Swapping residues in a nanobody against phosphopantetheine adenylyltransferase

The target, phosphopantetheine adenylyltransferase from Thermotoga maritima: MKAVYPGSFDPITLGHVDIIKRALSIFDELVVLVTENPRKKCMFTLEERKKLIEEVLSDLDGVKVDVHHGLLVDYLKKHGIKVLVRGLRAVTDYEYELQMALANKKLYSDLETVFLIASEKFSFISSSLVKEVALYGGDVTEWVPPEVARALNEKLKEGKR

The starting nanobody: EVQLVESGGGVVQPGRSLRLSCAASGFTFGNDVSHWVRQAPGKGLEWIGNISDDGITHYNPSLKSLVTISRDDSTNTLYLQMNSLRAEDTAIYYCAKSVYYYSDGYDDDEEIYWGKGTLVTVSS

A model of the two together, with the target as the first chain:
């Protein structure tokens, strides 16, 4: 069974990697789908994020990385995918996630949304906190994969110029 | 109007304990996570730890035995207890609040609000 895990992944964190690995223990194939939130300014472009995620996940079987503009349900219908994976963290607004799940199901009635509970170890890691700490010279190596730590350093050196 | 105000800093002798406070005001309701972060002179930011709305804490492993983070919901105040202070703990200590809200997308939005910081100097 094939599932989609959507997000901005700007950048991908160890919290995201944890959810991806746990989804792969349940589903045969997982698409990690890089999407845009038009209200969110991202540090990395969609293609930069896709490439970085592919590097991070290169040792995992059954995972693909793709990008999508527009409504999530359009991607799901086009590819015949009926399972959407979301992570639940301590800070997740469950009412919002429920509303989005209901809206998506109204648009695509065969769709089921599965929530995976974030492990305690990673439940408070966020891409925004990672970027803030890295911007001010902090060590984020416990929060992100090594590839991401290097990419952050390179991106922040470019911004300093 | 969102404000975070740290207090409790000052000069303290090595080996002593100190409790910092962070008073929060003007926050919209929703899921949030409160952090303590410090910056020693000439160094980058060092994340100390955080606490969720429901009281779950996480700590920087290198500091875990030295610090305790707590909150008092009745006064909307965040605390950092530091023990066995050393000269290397001299830093500006900031509280920060990650406030999560959702937009029209399929990802959460996060705003991080920072306090002004309070200086702790550990010196004999």
């Amino acid at each position: 069974m094939k599932a989609v895990y959507p997000g901005s992944f700007d950048p991908i964190t160890l919290g995201h990697v944890d959810i991806i690995k746990r989804a792969l223990s349940i589903f045969d194939e997982l698409v990690v789908l890089v999407t845009e939130n038009p209200r969110k300014k991202c540090m990395f472009t969609l293609e930069e994020r896709k490439k970085l995620i592919e590097e991070v996940l290169s040792d995992l079987d059954g995972v693909k990385v793709d990008v999508h503009h527009g409504l999530l349900v359009d991607y799901l219908k086009k590819h015949g995918i009926k399972v959407l994976v979301r992570g639940l963290r301590a800070v997740t607004d469950y009412e919002y996630e429920l509303q989005m799940a209901l809206a998506n199901k109204k648009l695509y009635s065969d769709l089921e949304t599965v929530f995976l509970i974030a492990s305690e170890k990673f439940s408070f890691i966020s891409s925004s906190l990672v970027k803030e700490v890295a911007l001010y010279g902090g060590d984020v190596t416990e929060w992100v994969p090594p590839e991401v730590a290097r990419a952050l350093n390179e991106k922040l050196k470019e911004g300093k110029r | 109007e969102v404000q975070l105000v740290e207090s409790g800093g000052g000069v303290v002798q090595p080996g002593r304990s100190l409790r910092l406070s962070c008073a929060a005001s003007g926050f919209t309701f929703g899921n949030d996570v409160s952090h303590w972060v410090r910056q020693a002179p000439g160094k980058g930011l060092e994340w100390i730890g955080n606490i969720s709305d429901d009281g779950i804490t996480h700590y920087n492993p290198s500091l875990k035995s030295l610090v305790t983070i707590s909150r008092d919901d009745s006064t909307n105040t965040l605390y950092l207890q530091m023990n066995s202070l050393r000269a290397e703990d001299t830093a500006i200590y900031y509280c920060a609040k990650s406030v999560y809200y959702y937009s029209d997308g399929y990802d959460d939005d996060e705003e991080i609000y920072w306090g002004k910081g309070t200086l702790v100097t550990v010196s004999s």

Numbering is sequential along each chain, without an antibody scheme, and residues are the binder's unless marked as the target's. The binder's CDR3 loop starts among the target's basic Arg39, Lys40, Arg86 and Arg89 and nonpolar Leu72 and Met100, while its framework rests on target Tyr136 and Trp143. Every structure and outcome here is a model's prediction, not a laboratory measurement. Each mutant is built on, and compared with, the incumbent, the best design so far.

What do S98E, Y101F and G105L do? Of the old residues, only Gly105 makes steady contact, a backbone hydrogen bond to target Tyr96.

Prediction: The swaps are computed to be favorable and carry forward. Glu98 hydrogen-bonds to target Ser126, Leu105 rests on target Pro38, and Phe101 grazes target Asn37. These additions may outweigh the hydrogen bonds that Tyr106 loses.

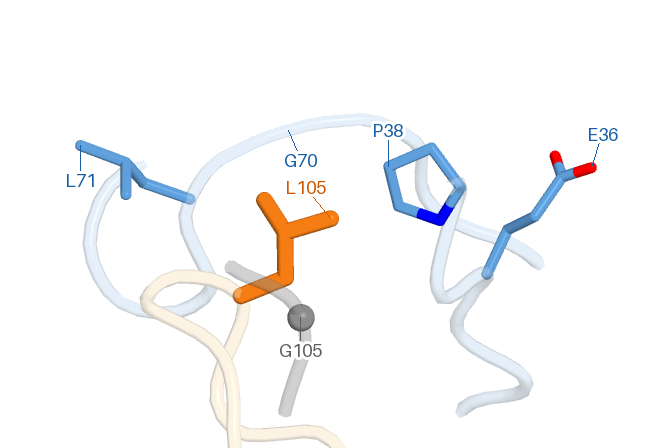
G105L near target Pro38 and Leu71, old binder overlaid on the new pose, with the old residue gray, the new orange and the target blue. In every panel, a dashed line is a polar contact in that particular model; some don't hold up in repeat predictions, and the text doesn't count them.

What about H58N, S103Y, Y106G and E110T? His58 touches target Phe124, Ser103 makes little contact, Tyr106 lies against target Leu72, Arg86 and Met100, and Glu110 bonds to target Ser126.

Prediction: Predicted binding is stronger, making this the incumbent. Tyr103 lies along target Asn37, Arg39 and Lys40, Thr110 hydrogen-bonds to target Ser128, and Asn58 keeps the old contact. Gly106 gives up packing but may let the loop settle differently.

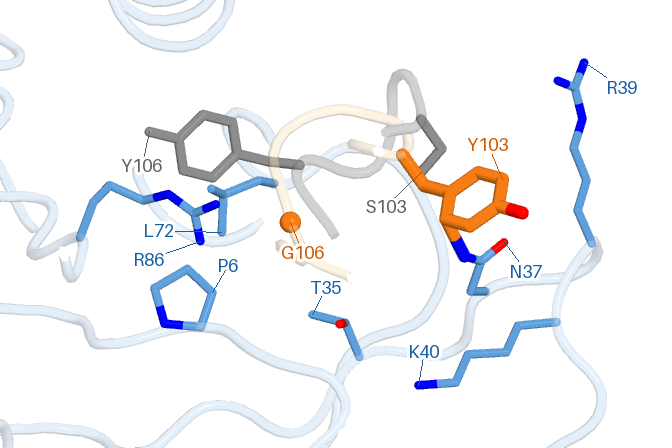
Y106G and S103Y with target Asn37, Arg39, Leu72 and Arg86.

How do N31T, V33S, E98D and T110D fare? The old residues touch target Thr92, Ala90, Ser126 and Ser128, respectively.

Prediction: Predicted binding is about the same, so the incumbent stays. Thr31 loses contact, but both aspartates keep hydrogen bonds to the target serines, which may explain the tolerance.

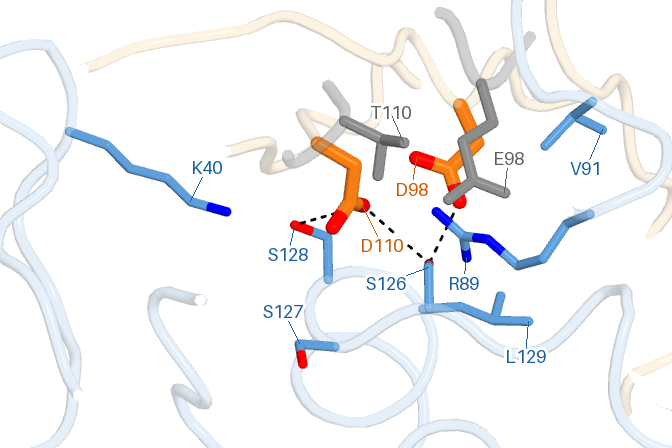
T110D and E98D beside target Lys40, Ser126 and Ser128.

What follows from N31S and S52W? Asn31 contacts target Thr92 and Asp93, while Ser52 skims target Ala90.

Prediction: The pair is computed to be unfavorable and is dropped. Trp52 reaches target Ala90 and Ser123, but His35 and Trp47 leave target Leu129, possibly a poor exchange.

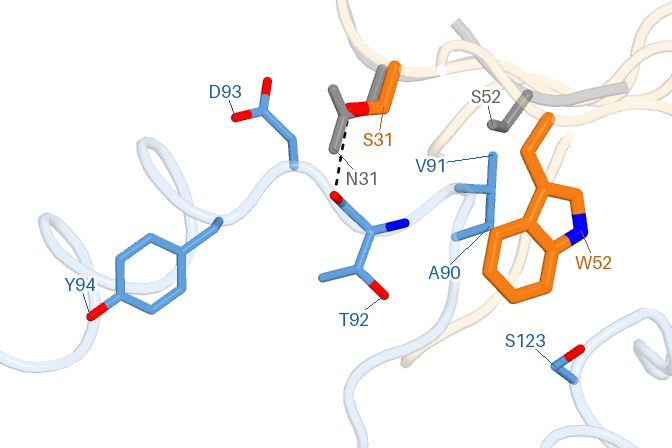
N31S and S52W near target Ala90, Thr92 and Ser123.

And N50V, E98S and D104Y? Asn50 brushes target Phe124, Glu98 bonds to target Ser126, and Asp104 has no steady partner.

Prediction: The incumbent stays, as predicted binding is weaker. Val50 meets target Phe124 and Tyr104 meets target Asn37 and Pro38, but Ser98 lacks the hydrogen bond, perhaps because it is too short.

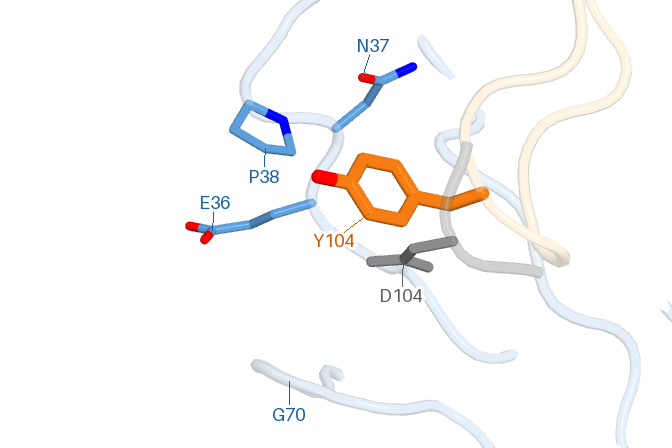
D104Y beside target Asn37 and Pro38.

What happens with N31D, D107G and D108P? Asn31 hydrogen-bonds to target Thr92 and Asp107 to target Ser8, while Asp108 forms a salt bridge with target Arg86.

Prediction: The mutant is computed to be neutral and is set aside. The pose shifts, Asp31 and Gly107 make little or no contact, and Pro108 leans on target Arg86. Both old aspartates therefore seem dispensable.

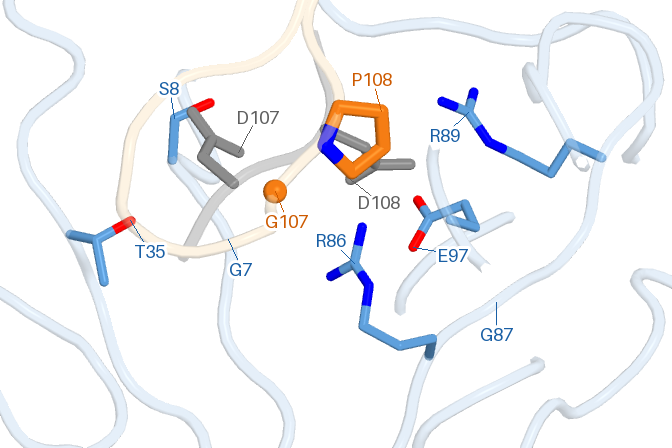
D108P and D107G near target Ser8 and Arg86.

What comes of D32G, E98L and Y102R? Asp32 grazes target Val91, Glu98 bonds to target Ser126, and Tyr102 rests on target Tyr96 and Met100.

Prediction: Predicted binding is slightly weaker, and nothing is kept. Arg102 pairs with target Asp93 and Leu98 touches target Leu129, perhaps not quite repaying the lost hydrogen bond and aromatic packing.

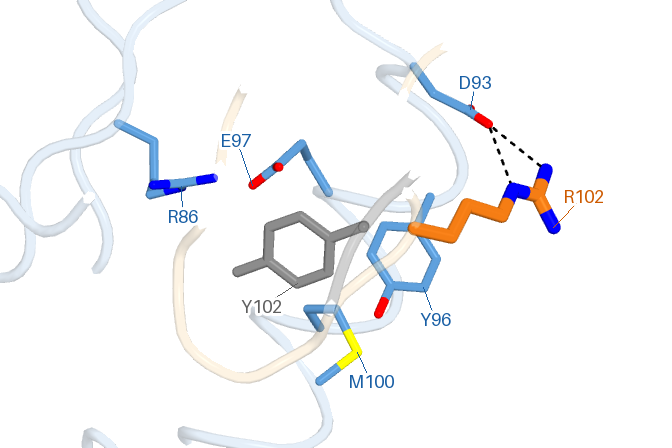
Y102R among target Asp93, Tyr96 and Met100.

Do D107T and T110D matter? Asp107 hydrogen-bonds to target Ser8, and Thr110 to target Ser128.

Prediction: Predicted binding hardly changes, leaving the incumbent in place. Thr107 trades its bond for packing against target Gly7, and Asp110 still bonds to target Ser128, apparently an even exchange.

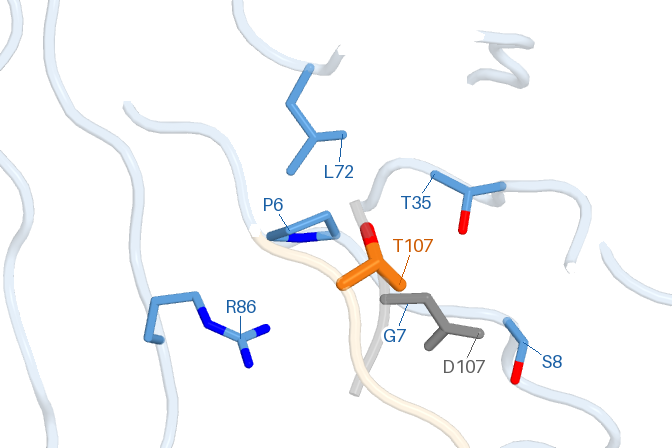
D107T beside target Gly7 and Ser8.

What of N31H, D32L and D109Q? Asn31 contacts target Thr92 and Asp93, Asp32 skims target Val91, and Asp109 pairs with target Lys40.

Prediction: The swaps are computed to be neutral and are not kept. His31 disengages while Leu32 covers target Val91 through Asp93. Gln109 hydrogen-bonds to target Ser8 and Asn37, plausibly offsetting the lost salt bridge.

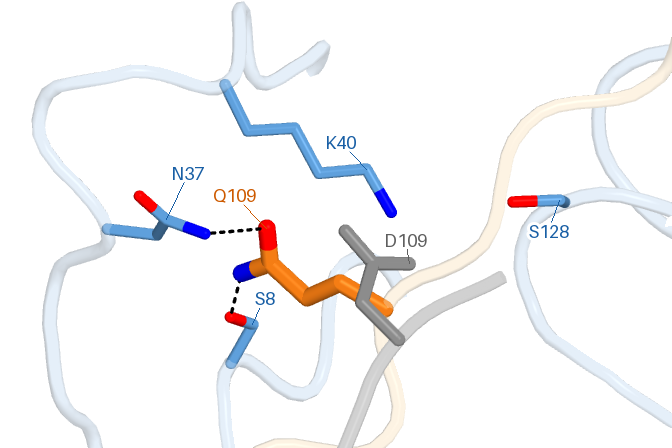
D109Q with target Ser8, Asn37 and Lys40.

How does the interface take N31S, E98Y, L105T and G106R? Asn31 and Glu98 bond to target Thr92 and Ser126, Leu105 touches target Met100 and Asn104, and Gly106 lies near target Pro6, Leu72 and Arg86.

Prediction: Predicted binding is far weaker, and the mutant is discarded. The model cannot place it reliably, so contacts offer no explanation. A bulky cation near target Arg86 is one suspect.

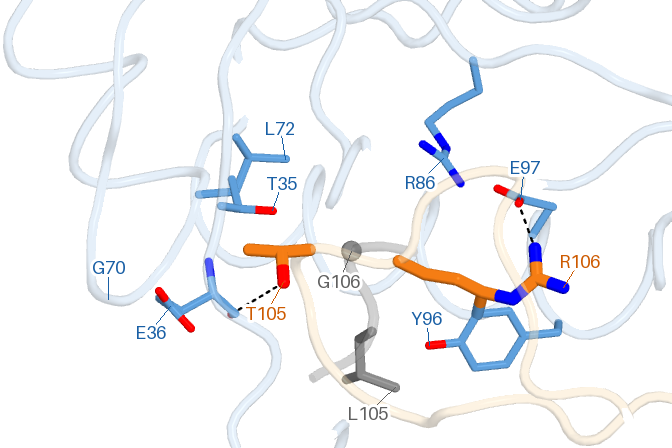
G106R and L105T near target Leu72 and Arg86, old binder overlaid on the new pose.

What do the aromatic swaps V33W, Y102F and L105F bring? Val33 touches target Ala90 and Val91, while Tyr102 and Leu105 share target Met100.

Prediction: They are computed to be slightly unfavorable, so the incumbent holds. Phe102 adds contact with target Arg86 and Glu97, and Phe105 with target Leu72. However, the pose shifts and Tyr100 loses its bond to target Glu97, suggesting that the bulk displaces other contacts.

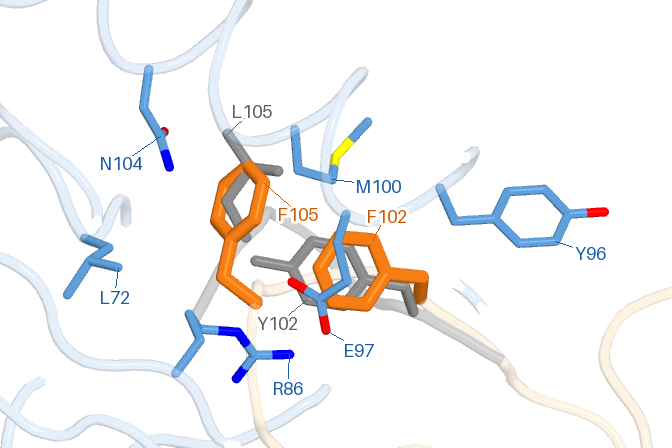
L105F and Y102F among target Leu72, Tyr96 and Met100.

What about Y100R, D107V and D108S? Tyr100 bonds to target Glu97, Asp107 to target Ser8, and Asp108 pairs with target Arg86.

Prediction: This mutant becomes the incumbent, with stronger predicted binding. Val107 nestles against target Pro6, Gly7, Thr35 and Leu72, and Ser108 hydrogen-bonds to target Arg86. Arg100 forms a salt bridge with target Asp93, though close to the like charge of target Arg89. Valine probably suits its largely nonpolar surroundings better than aspartate, but no swap is tested alone.

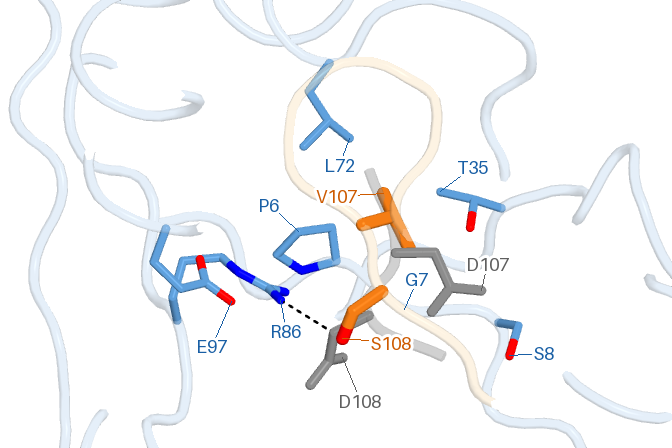
D107V and D108S with target Pro6, Thr35, Leu72 and Arg86.

Where do R100K, F101Q, G106D and I112N lead? Arg100 pairs with target Asp93, Phe101 lies on target Asn37, Arg39 and Lys40, Gly106's backbone bonds to target Arg86, and Ile112 touches target Leu129.

Prediction: The set is computed to be strongly unfavorable and is dropped. Lys100 keeps the salt bridge, but Asp106 bonds instead to target Thr35 and Asn37, and Gln101 and Asn112 lose the old packing. A rearranged loop with less nonpolar contact is a likely cause.

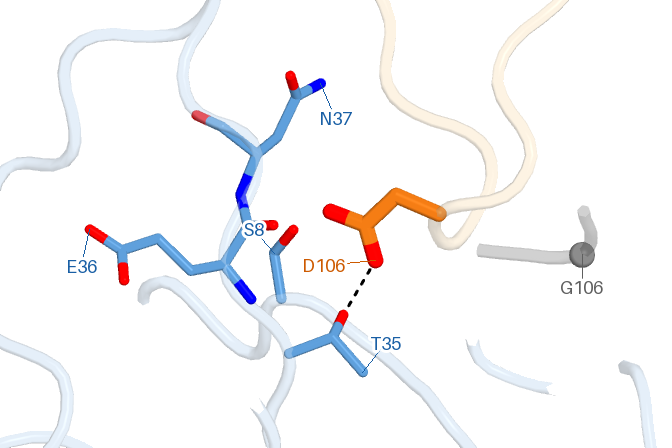
G106D near target Thr35 and Asn37, old binder overlaid on the new pose.

And Y103E, D104H, G106M and D109R? Tyr103 spans target Thr35 through Pro38, Asp104 and Gly106 make backbone bonds to target Leu72 and Arg86, and Asp109 pairs with target Lys40.

Prediction: Predicted binding is much weaker, so the incumbent remains. In a shifted pose, Glu103 pairs with target Arg39 and Met106 reaches target Leu72 and Met100. Losing both backbone bonds and putting Arg109 near basic residues may cost more than these contacts return.

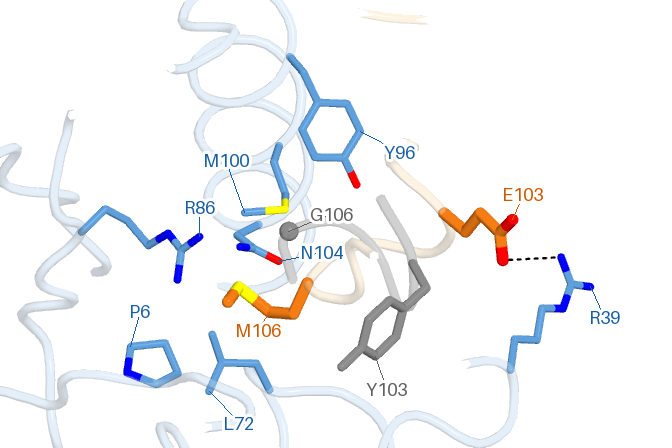
Y103E and G106M near target Arg39 and Leu72, old binder overlaid on the new pose.

What changes with N31S, S34M and D104N? Asn31 bonds to target Asp93, Ser34 has no steady partner, and Asp104 contacts target Gly70 and Leu72.

Prediction: Predicted binding stays level, and so the incumbent stands. Ser31 preserves its hydrogen bond, and Asn104 keeps the backbone bond to target Leu72, suggesting that charge matters little there.

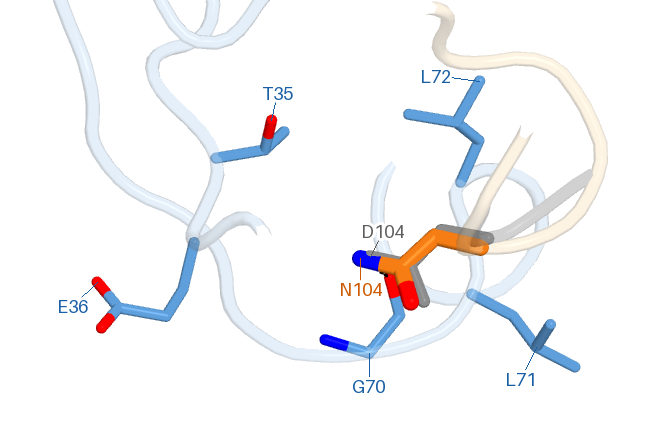
D104N beside target Gly70 and Leu72.

How do S52W and I56S fare, when neither old residue makes steady contact?

Prediction: The pair is computed to be slightly favorable and carries forward. Trp52 lies against target Arg89, while Ser56 stays free. Unlike the earlier Trp52 mutant, this one retains packing on target Leu129, so the ring's value may depend on its surroundings.

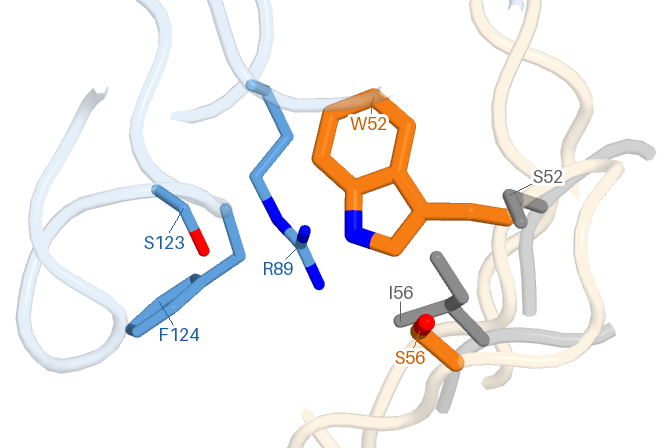
S52W and I56S near target Arg89 and Phe124.

What results from D54A, R100H and D109Q? Asp54 has no steady partner, Arg100 sits near target Arg86, and Asp109 pairs with target Lys40.

Prediction: With weaker predicted binding, the mutant is dropped. His100 bonds to target Arg89 and Asp93, Gln109 loses the salt bridge, and Phe101 leaves target Asn37 and Arg39. D109Q was tolerated in another combination, so the lost bridge may be only part of the cause.

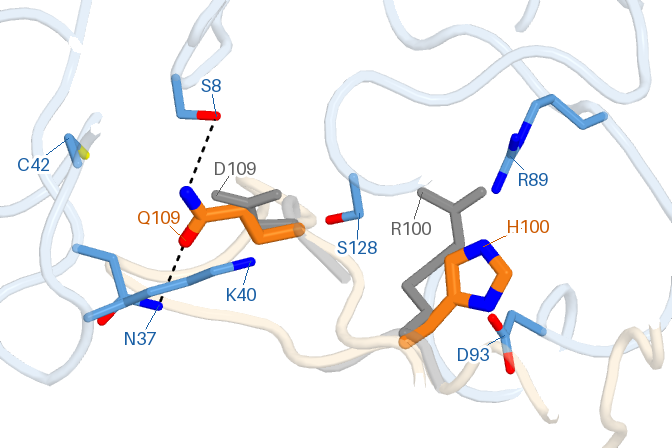
D109Q and R100H with target Lys40, Arg89 and Asp93.

What do V33S, W52N, F101Y and V107F do? Val33 has no steady partner, and the others touch target Arg89, Asn37 and Pro6, respectively.

Prediction: They are computed to be neutral and are not adopted. Phe107 extends to target Leu33 and Thr35, and Tyr101 hydrogen-bonds to target Asn37, perhaps balancing the lost tryptophan contact.

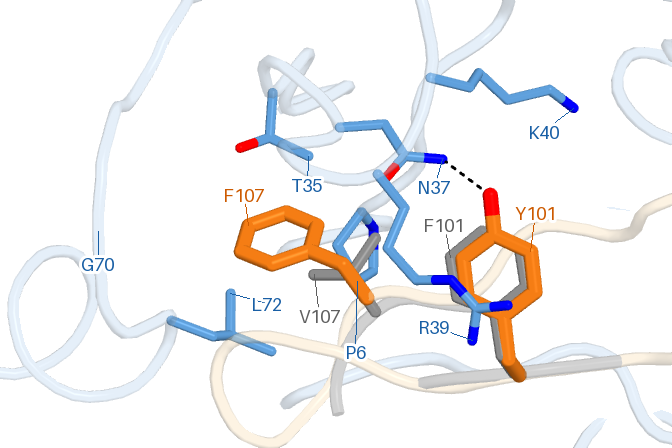
V107F and F101Y among target Pro6, Thr35 and Asn37.

The best design carries S52W, I56S, H58N, S98E, Y100R, Y101F, S103Y, G105L, Y106G, D107V, D108S and E110T, and its predicted binding is far stronger than the start's, with a confidently modelled interface: EVQLVESGGGVVQPGRSLRLSCAASGFTFGNDVSHWVRQAPGKGLEWIGNIWDDGSTNYNPSLKSLVTISRDDSTNTLYLQMNSLRAEDTAIYYCAKEVRFYYDLGVSDTEIYWGKGTLVTVSS

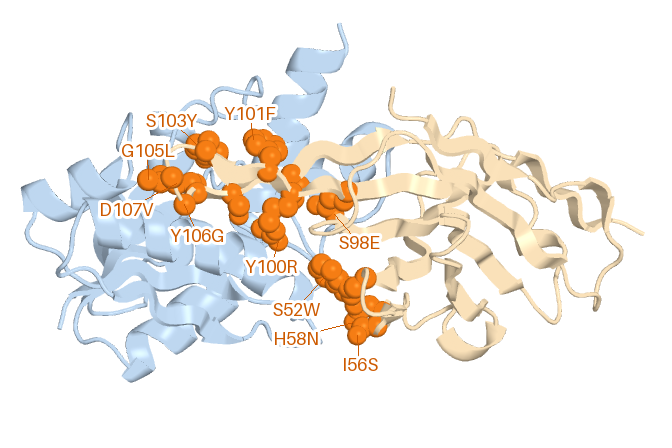
The final complex, target pale blue and binder pale orange, with changed side chains as orange spheres.

What does this target want from a binder? The predictions favor a CDR3 with aromatics at 101 and 103 against target Thr35 through Lys40, Tyr102 against target Tyr96 and Met100, and a nonpolar residue at 107 beside target Pro6 and Leu72. They also favor an acid at 98 for target Ser126, Asp109 for target Lys40, a small hydrogen-bonding residue at 110, and backbone bonds from 104 and 106. Alongside, His35, Leu45, Trp47 and Ile112 cover the hydrophobic surface around target Leu129 and Tyr136.

The predictions disfavor losing that packing, removing the acid at 98, or replacing Gly106 with a large or charged residue. Every mutant that replaces this glycine is computed to be strongly unfavorable, although each carries other swaps, so these preferences remain inferences.